An antibody Fv against a Planctomycetota histidine phosphatase family protein

An aspartate in a loop, next to a tryptophan, marked the binding site on this histidine phosphatase family protein from a Planctomycetota bacterium. All structures and binding effects here were model predictions, and experiments might show otherwise.

Target: MPTIYLIRHAEPLPPHIWDGSDADRPLSQRGLQQARWMGEHLRRLRVSDFRTASHLRCRQTAEAIADALGMQPTIDPQLHISQSFLIPEVQGTMVWVAHSNNIPGAIHQLGVPGYRCGHASAWKLDFAPDGKLVQSTYIEPEVSP

Starting Fv: VH: QVQLQESGPGLVAPSQSLSITCTVSGFSVSSYRMNWVRQPPGKGLEWLGMIDKDGSAYYNSALKSRLSISKDNSKSQVFLKMNSLHTDDTARYYCARRDGTALGYWGQGTTLTVSS VL: DIVLTQSPASLSASVGETVTITCRASGNIDLLLAWYQQKQGKSPQLLVYYAYMLQDGVPSRFSGSGSGTQYSLKINSLQPDDFGSYYCQHSNIYSSTFGGGTKLEIK

Predicted complex (target, then binder):
Amino acid sequence: MPTIYLIRHAEPLPPHIWDGSDADRPLSQRGLQQARWMGEHLRRLRVSDFRTASHLRCRQTAEAIADALGMQPTIDPQLHISQSFLIPEVQGTMVWVAHSNNIPGAIHQLGVPGYRCGHASAWKLDFAPDGKLVQSTYIEPEVSP
Amino acid sequence: QVQLQESGPGLVAPSQSLSITCTVSGFSVSSYRMNWVRQPPGKGLEWLGMIDKDGSAYYNSALKSRLSISKDNSKSQVFLKMNSLHTDDTARYYCARRDGTALGYWGQGTTLTVSS
Amino acid sequence: DIVLTQSPASLSASVGETVTITCRASGNIDLLLAWYQQKQGKSPQLLVYYAYMLQDGVPSRFSGSGSGTQYSLKINSLQPDDFGSYYCQHSNIYSSTFGGGTKLEIK
């Protein structure tokens, strides 16, 4: 079943303690735990397309998933925080790491009800062979404080 | 090019006051937290204080009664003032810019000697 | 106020050896720990921030690790240029403190 996982980056450091470029603001300690949880959740998938946005918080989230999958992501400029993106014709299993300002818009274009987009959350979208959306599932990491 | 340069009096008598100026270029002092750090000869680093983006200043609790940090955004300058100097205040004084969560850029420092 | 206890205070090692310097905090500092190198007569230079992030231009033979109250700087395959003093620092924006330093000397 063609499937795409749209993953928001894990929890970053709060902006008020970070001086300098927002693009370089890293994950918090809890964010690292969230990213590892998501990596373990996905570890058995045979992924054919793995992409991330370029901001450090996305790349660090993707790196934790990469460790679990044994596969490296490609940086895709369309996933950048300044962009809106469309979900392509999904083939195989795809994993894309992006931002809370563009993931909701992408799933809305497919008619997915809701707009949840927590840190290190995933929208799992399953498609029929003809490209029709069959199921949408929202996944949150289970990380204790 | 980020650059920081400290300038000060070099030699001061005990009980007098110190004023050191950090002149910066390559960035706006209104956009970064600026720190002062000192190092007595042969000793370790001691944080003195910080001036926040909005001009609020914060100090090492052991020294705060004698310290004042201010800045002039239009002149690209940060100032350290210390009152009631002791010979123990003899040190190299640095200004440093916070980047991320740490001090990424440092001046060369200026030496203060407190001696009668 | 957080107190940082840095150890050892001094260390002798040979080129090519691996050394570890430690920094213990009096309370949880949540990875807000930096490491600096200072060569004699020079300003400190940032090596590692946020406990494990290498500053641009720092060789990969330096690495930081730790969490909670216990942190370490590891230097693999010491080079002649690595000898000098090392300091850890904690900063939560409104206050900051340095460790006492570690002097790394050639054996």

Numbering ran sequentially along each chain, and binder residues carry the label heavy or light. At the start, heavy Arg33, Lys53 and Arg98 formed salt bridges with target Asp19, while heavy Thr101 and light Tyr49 lay against target Trp18. The light chain also reached the target helix bearing Gln29 and Leu32.

Step 1 put tryptophan in place of light Leu32, in CDR-L1. Under this substitution, predicted binding was far worse than for the starting design. The leucine had only grazed target Ile17, and the variant could not be placed reliably. Perhaps the indole was too large for the space.

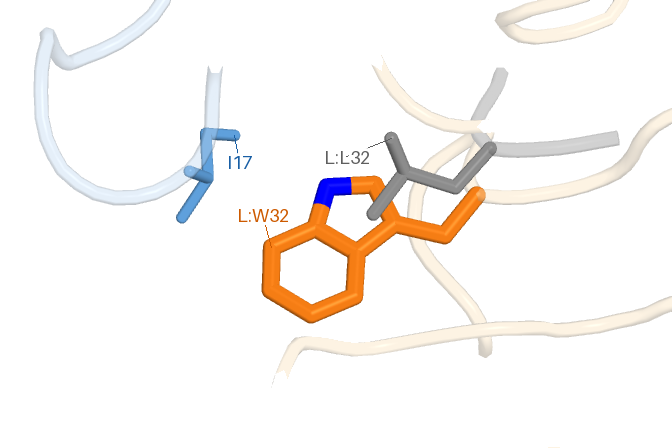
Tryptophan (orange) in place of light Leu32 (gray), with target Ile17 (blue). Dashes in these pictures mark polar contacts in a single prediction; the text goes by what most predictions agree on, which may be fewer bonds.

Step 2 put tyrosine in place of heavy Arg98, tryptophan in place of light Tyr50 and phenylalanine in place of light Tyr52. Compared with the running best, still the starting design, this binder showed a large loss of predicted affinity. Heavy Arg98, in CDR-H3, had paired with target Asp19 and hydrogen-bonded to the target Ile17 backbone. The CDR-L2 tyrosines had covered target Leu13, Pro26 and Leu32. No dependable complex emerged, and no single substitution could be blamed.

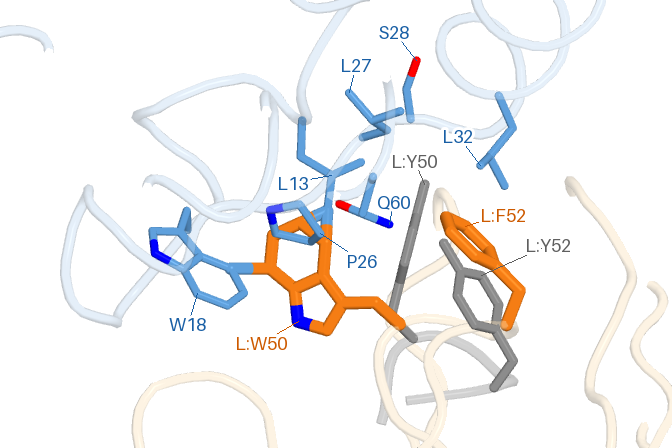
Tryptophan and phenylalanine in place of light Tyr50 and Tyr52, near target Leu13, Pro26 and Leu32.

Step 3 put histidine in place of heavy Arg33, in CDR-H1. The computed call was binding greatly weakened relative to the running best. Arginine had reached both target Asp19 and the backbone of target His16. The variant's placement was uncertain, but histidine, shorter and mostly neutral, probably could not do both jobs.

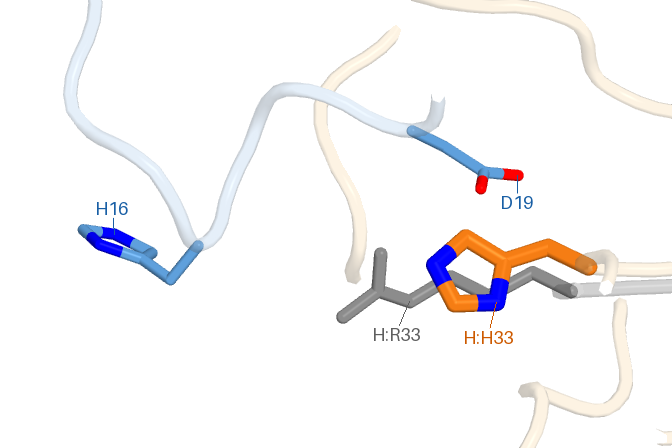
Histidine in place of heavy Arg33, with target His16 and Asp19.

Step 4 put glutamine in place of heavy Arg98 and phenylalanine in place of heavy Thr101. With both present, modelled binding was far weaker than for the running best. No trustworthy binding mode was found. Glutamine removed a charge facing target Asp19, and phenylalanine may have crowded target Trp18.

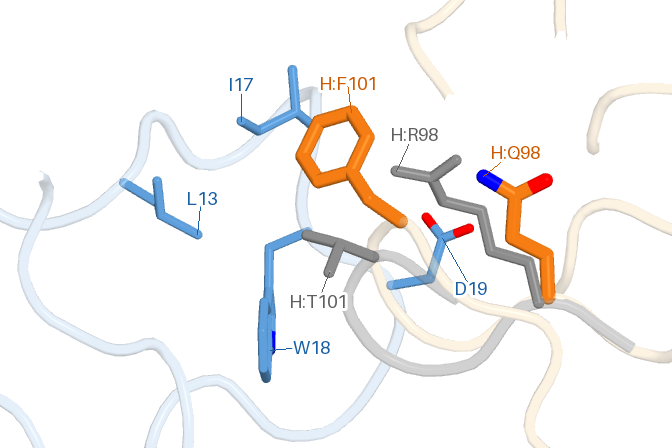
Glutamine and phenylalanine in place of heavy Arg98 and Thr101, overlaid on the earlier pose beside target Ile17, Trp18 and Asp19.

Step 5 put glutamate in place of both heavy Asp99, in CDR-H3, and light Asp30, in CDR-L1. Under these substitutions, predicted binding was better, and the variant became the running best. The heavy glutamate still brushed target Asp19 and now also Gly20, while the light one stayed at the fringe of target Gln29. Each kept its charge and added a methylene, but such faint contacts did not explain the gain.

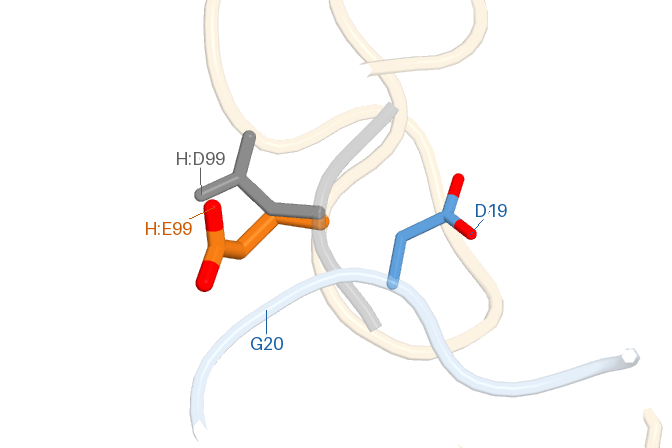
Glutamate in place of heavy Asp99, with target Asp19 and Gly20.

Step 6 put serine in place of heavy Gly100, in CDR-H3. Against the running best, this binder showed a large gain in predicted affinity and was carried forward. Serine kept the backbone hydrogen bond with target Asp19 and added packing against target Trp18, a plausible source of the gain. Elsewhere, light Gly68 took over from light Tyr50 in bonding to target Gln29, and light Ile93 slipped off target His16.

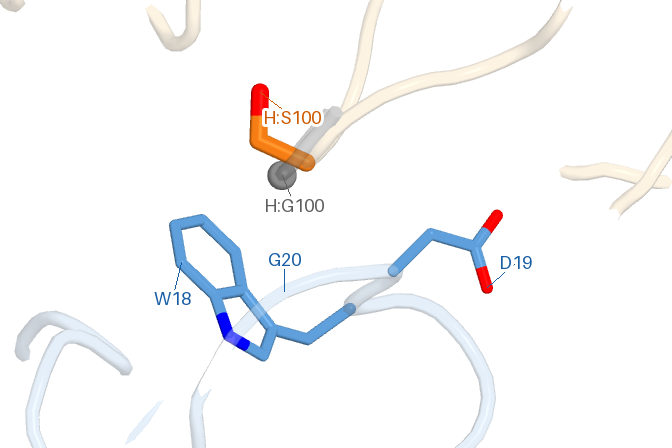
Serine in place of heavy Gly100, with target Trp18, Asp19 and Gly20.

Step 7 put proline in place of light Ser95, in CDR-L3. The prediction was weakened binding relative to the running best. Neither residue held a lasting target contact, yet heavy Arg98 lost its packing against target Asp19, as did light Ile93 against target Ile17. Proline's constrained backbone may have shifted its neighbours.

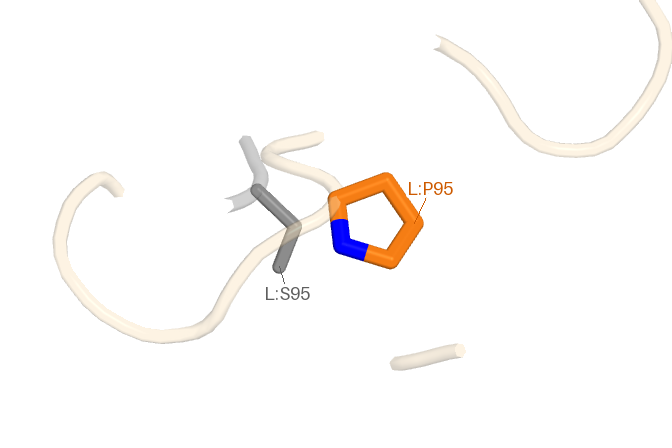
Proline in place of light Ser95, with no target residue near enough to draw.

Step 8 put isoleucine in place of light Leu31, histidine in place of light Tyr50 and glutamine in place of light Tyr94. With these installed, computed binding was far weaker than for the running best. The leucine had rested on target Gln29, and light Tyr94 had skimmed target His16. Light Tyr50 had covered target Leu13 and Pro26 while bonding to the target Leu27 backbone. A smaller, polar ring may have suited that nonpolar patch poorly, but the new complex was too uncertain to tell.

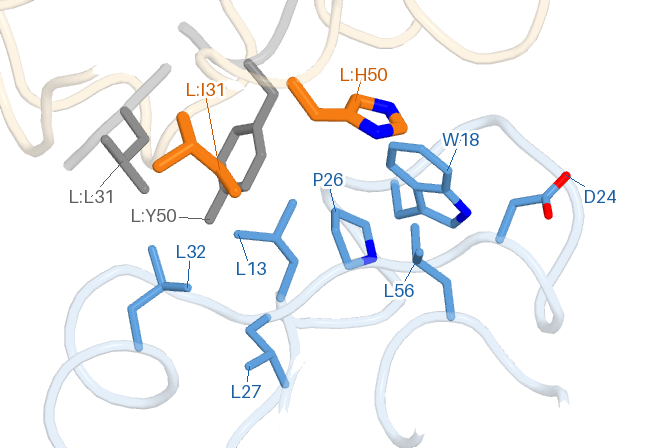
Isoleucine and histidine in place of light Leu31 and Tyr50, near target Leu13, Pro26, Leu27 and Leu32.

Step 9 put threonine in place of light Leu31. Under this substitution, predicted binding was far worse. Threonine still lay against target Gln29, whose hydrogen-bond partner switched back from light Gly68 to light Tyr50. The position seemed to prefer leucine's longer hydrophobic side chain, though the contacts hardly accounted for so large a loss.

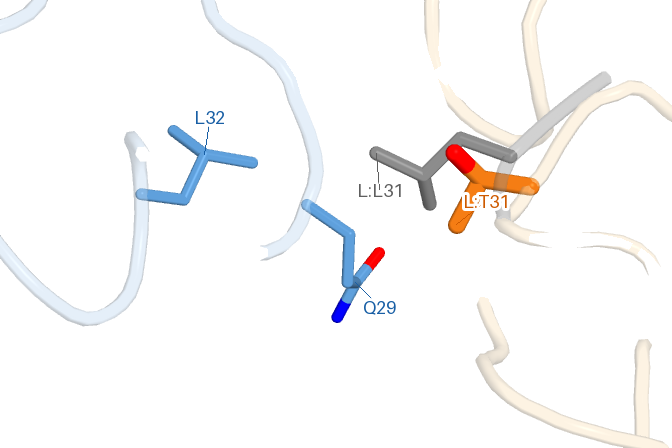
Threonine in place of light Leu31, with target Gln29 and Leu32.

Step 10 put methionine in place of heavy Arg33, aspartate in place of light Leu31 and phenylalanine in place of light Tyr49. Compared with the running best, the binder showed a steep loss of modelled affinity. The old residues had met target Asp19, Gln29 and Trp18 respectively, and the new ones could not be located with confidence. Losing the arginine or the leucine had already been costly alone, so the phenylalanine's effect remained unknown.

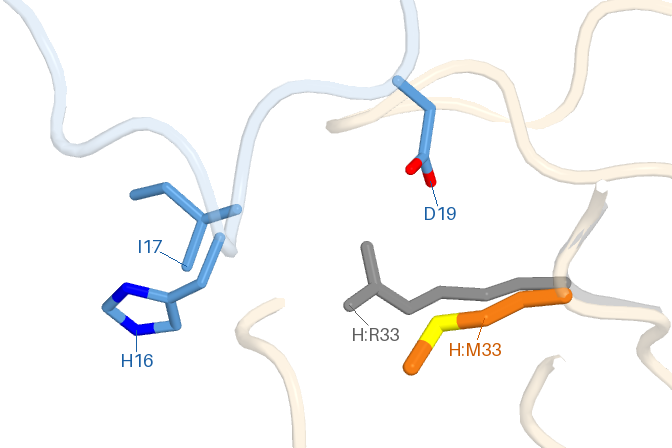
Methionine in place of heavy Arg33, overlaid on the earlier pose beside target His16, Ile17 and Asp19.

Step 11 put tyrosine in place of heavy Arg98 and alanine in place of heavy Ser100. The computed call was weakened binding relative to the running best. Alanine kept much the same contacts as serine. Tyrosine leaned on target Asp19 but gave up the salt bridge and the bond to target Ile17, which seemed the likelier cause. Heavy Arg33 also lost its packing against target Asp19.

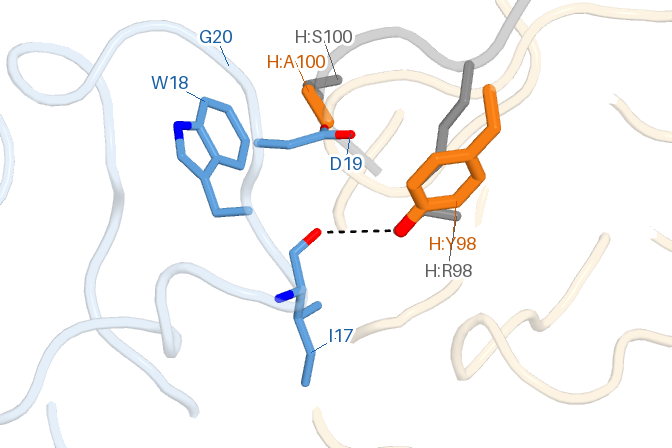
Tyrosine and alanine in place of heavy Arg98 and Ser100, near target Ile17, Trp18 and Asp19.

Step 12 put isoleucine in place of both heavy Lys53 and light Leu32, and leucine in place of light Tyr49. With these present, predicted binding was far weaker than for the running best. The CDR-H2 salt bridge to target Asp19 vanished, and light position 32, by now packed against target Ile17, loosened its contact. Leucine at framework position 49 still met target Trp18, and light Ile93 regained target His16. The lost charge was a plausible but unisolated cause.

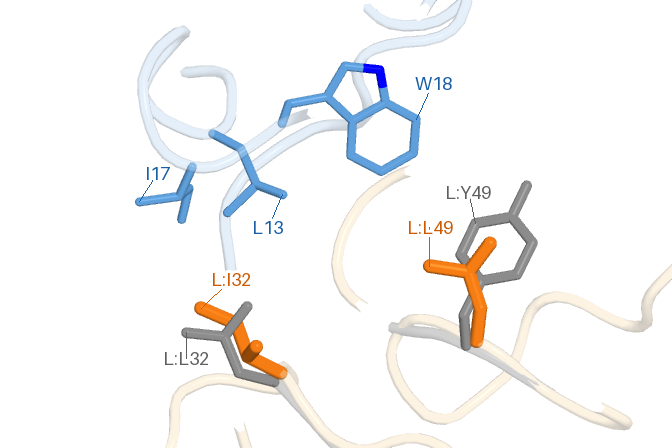
Isoleucine and leucine in place of light Leu32 and Tyr49, with target Leu13, Ile17 and Trp18.

Step 13 put phenylalanine in place of light Met53, in CDR-L2. Under this substitution, modelled binding was essentially unaffected, and methionine stayed. The ring settled against target Pro26 and Leu56, the latter only grazed before, and light Glu30 gained packing against target Gln29. Light Tyr52 lost a hydrogen bond to target Gln60, perhaps cancelling the benefit.

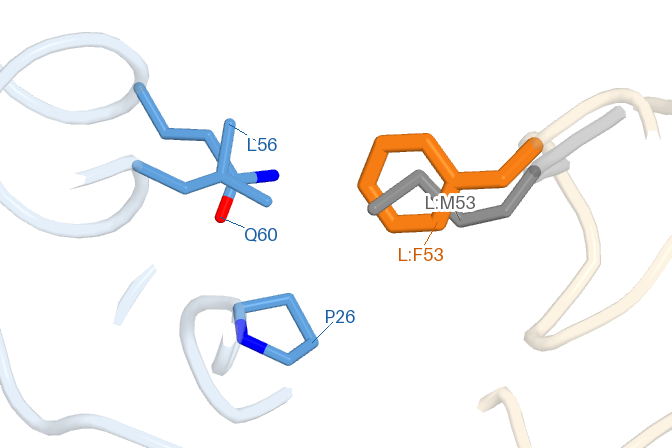
Phenylalanine in place of light Met53, with target Pro26, Leu56 and Gln60.

Step 14 put leucine in place of heavy Val29, aspartate in place of heavy Ser31 and arginine in place of heavy Ser100. Compared with the running best, this binder gained predicted affinity, and all three were kept. Neither CDR-H1 position steadily touched the target before or after. Arginine preserved serine's contacts with target Trp18 and Asp19, and light Ile93 returned to target His16. The gain could not be assigned to one substitution.

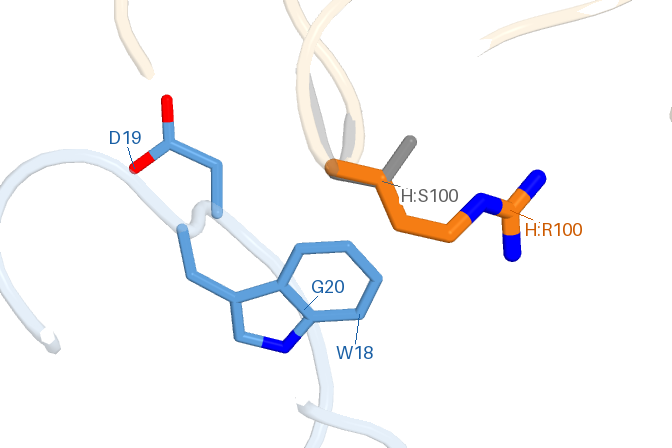
Arginine in place of heavy Ser100, with target Trp18, Asp19 and Gly20.

That design was the overall best, with a confidently modelled interface and far better predicted binding than the start. It carried heavy Leu29, Asp31, Glu99 and Arg100, and light Glu30.

Final Fv: VH: QVQLQESGPGLVAPSQSLSITCTVSGFSLSDYRMNWVRQPPGKGLEWLGMIDKDGSAYYNSALKSRLSISKDNSKSQVFLKMNSLHTDDTARYYCARRERTALGYWGQGTTLTVSS VL: DIVLTQSPASLSASVGETVTITCRASGNIELLLAWYQQKQGKSPQLLVYYAYMLQDGVPSRFSGSGSGTQYSLKINSLQPDDFGSYYCQHSNIYSSTFGGGTKLEIK

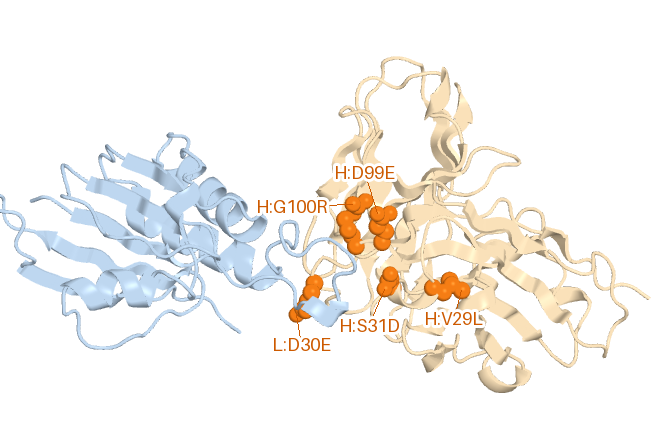
The final complex, with the target pale blue, the binder pale orange and side chains changed from the start as orange spheres.

The predictions favored long, positive side chains around target Asp19, supplied by heavy Arg33, Lys53 and Arg98, though only the first was tested alone. At heavy position 100 they favored serine or arginine, packing against target Trp18 while the backbone held target Asp19. The best designs retained heavy Thr101 and light Tyr49 beside that tryptophan, leucines at light 31 and 32 against target Gln29 and Ile17, and tyrosines at light 50 and 52 for both packing and hydrogen bonds. The predictions disfavored removing positive charge around the aspartate, replacing either of those leucines, and putting proline at light 95.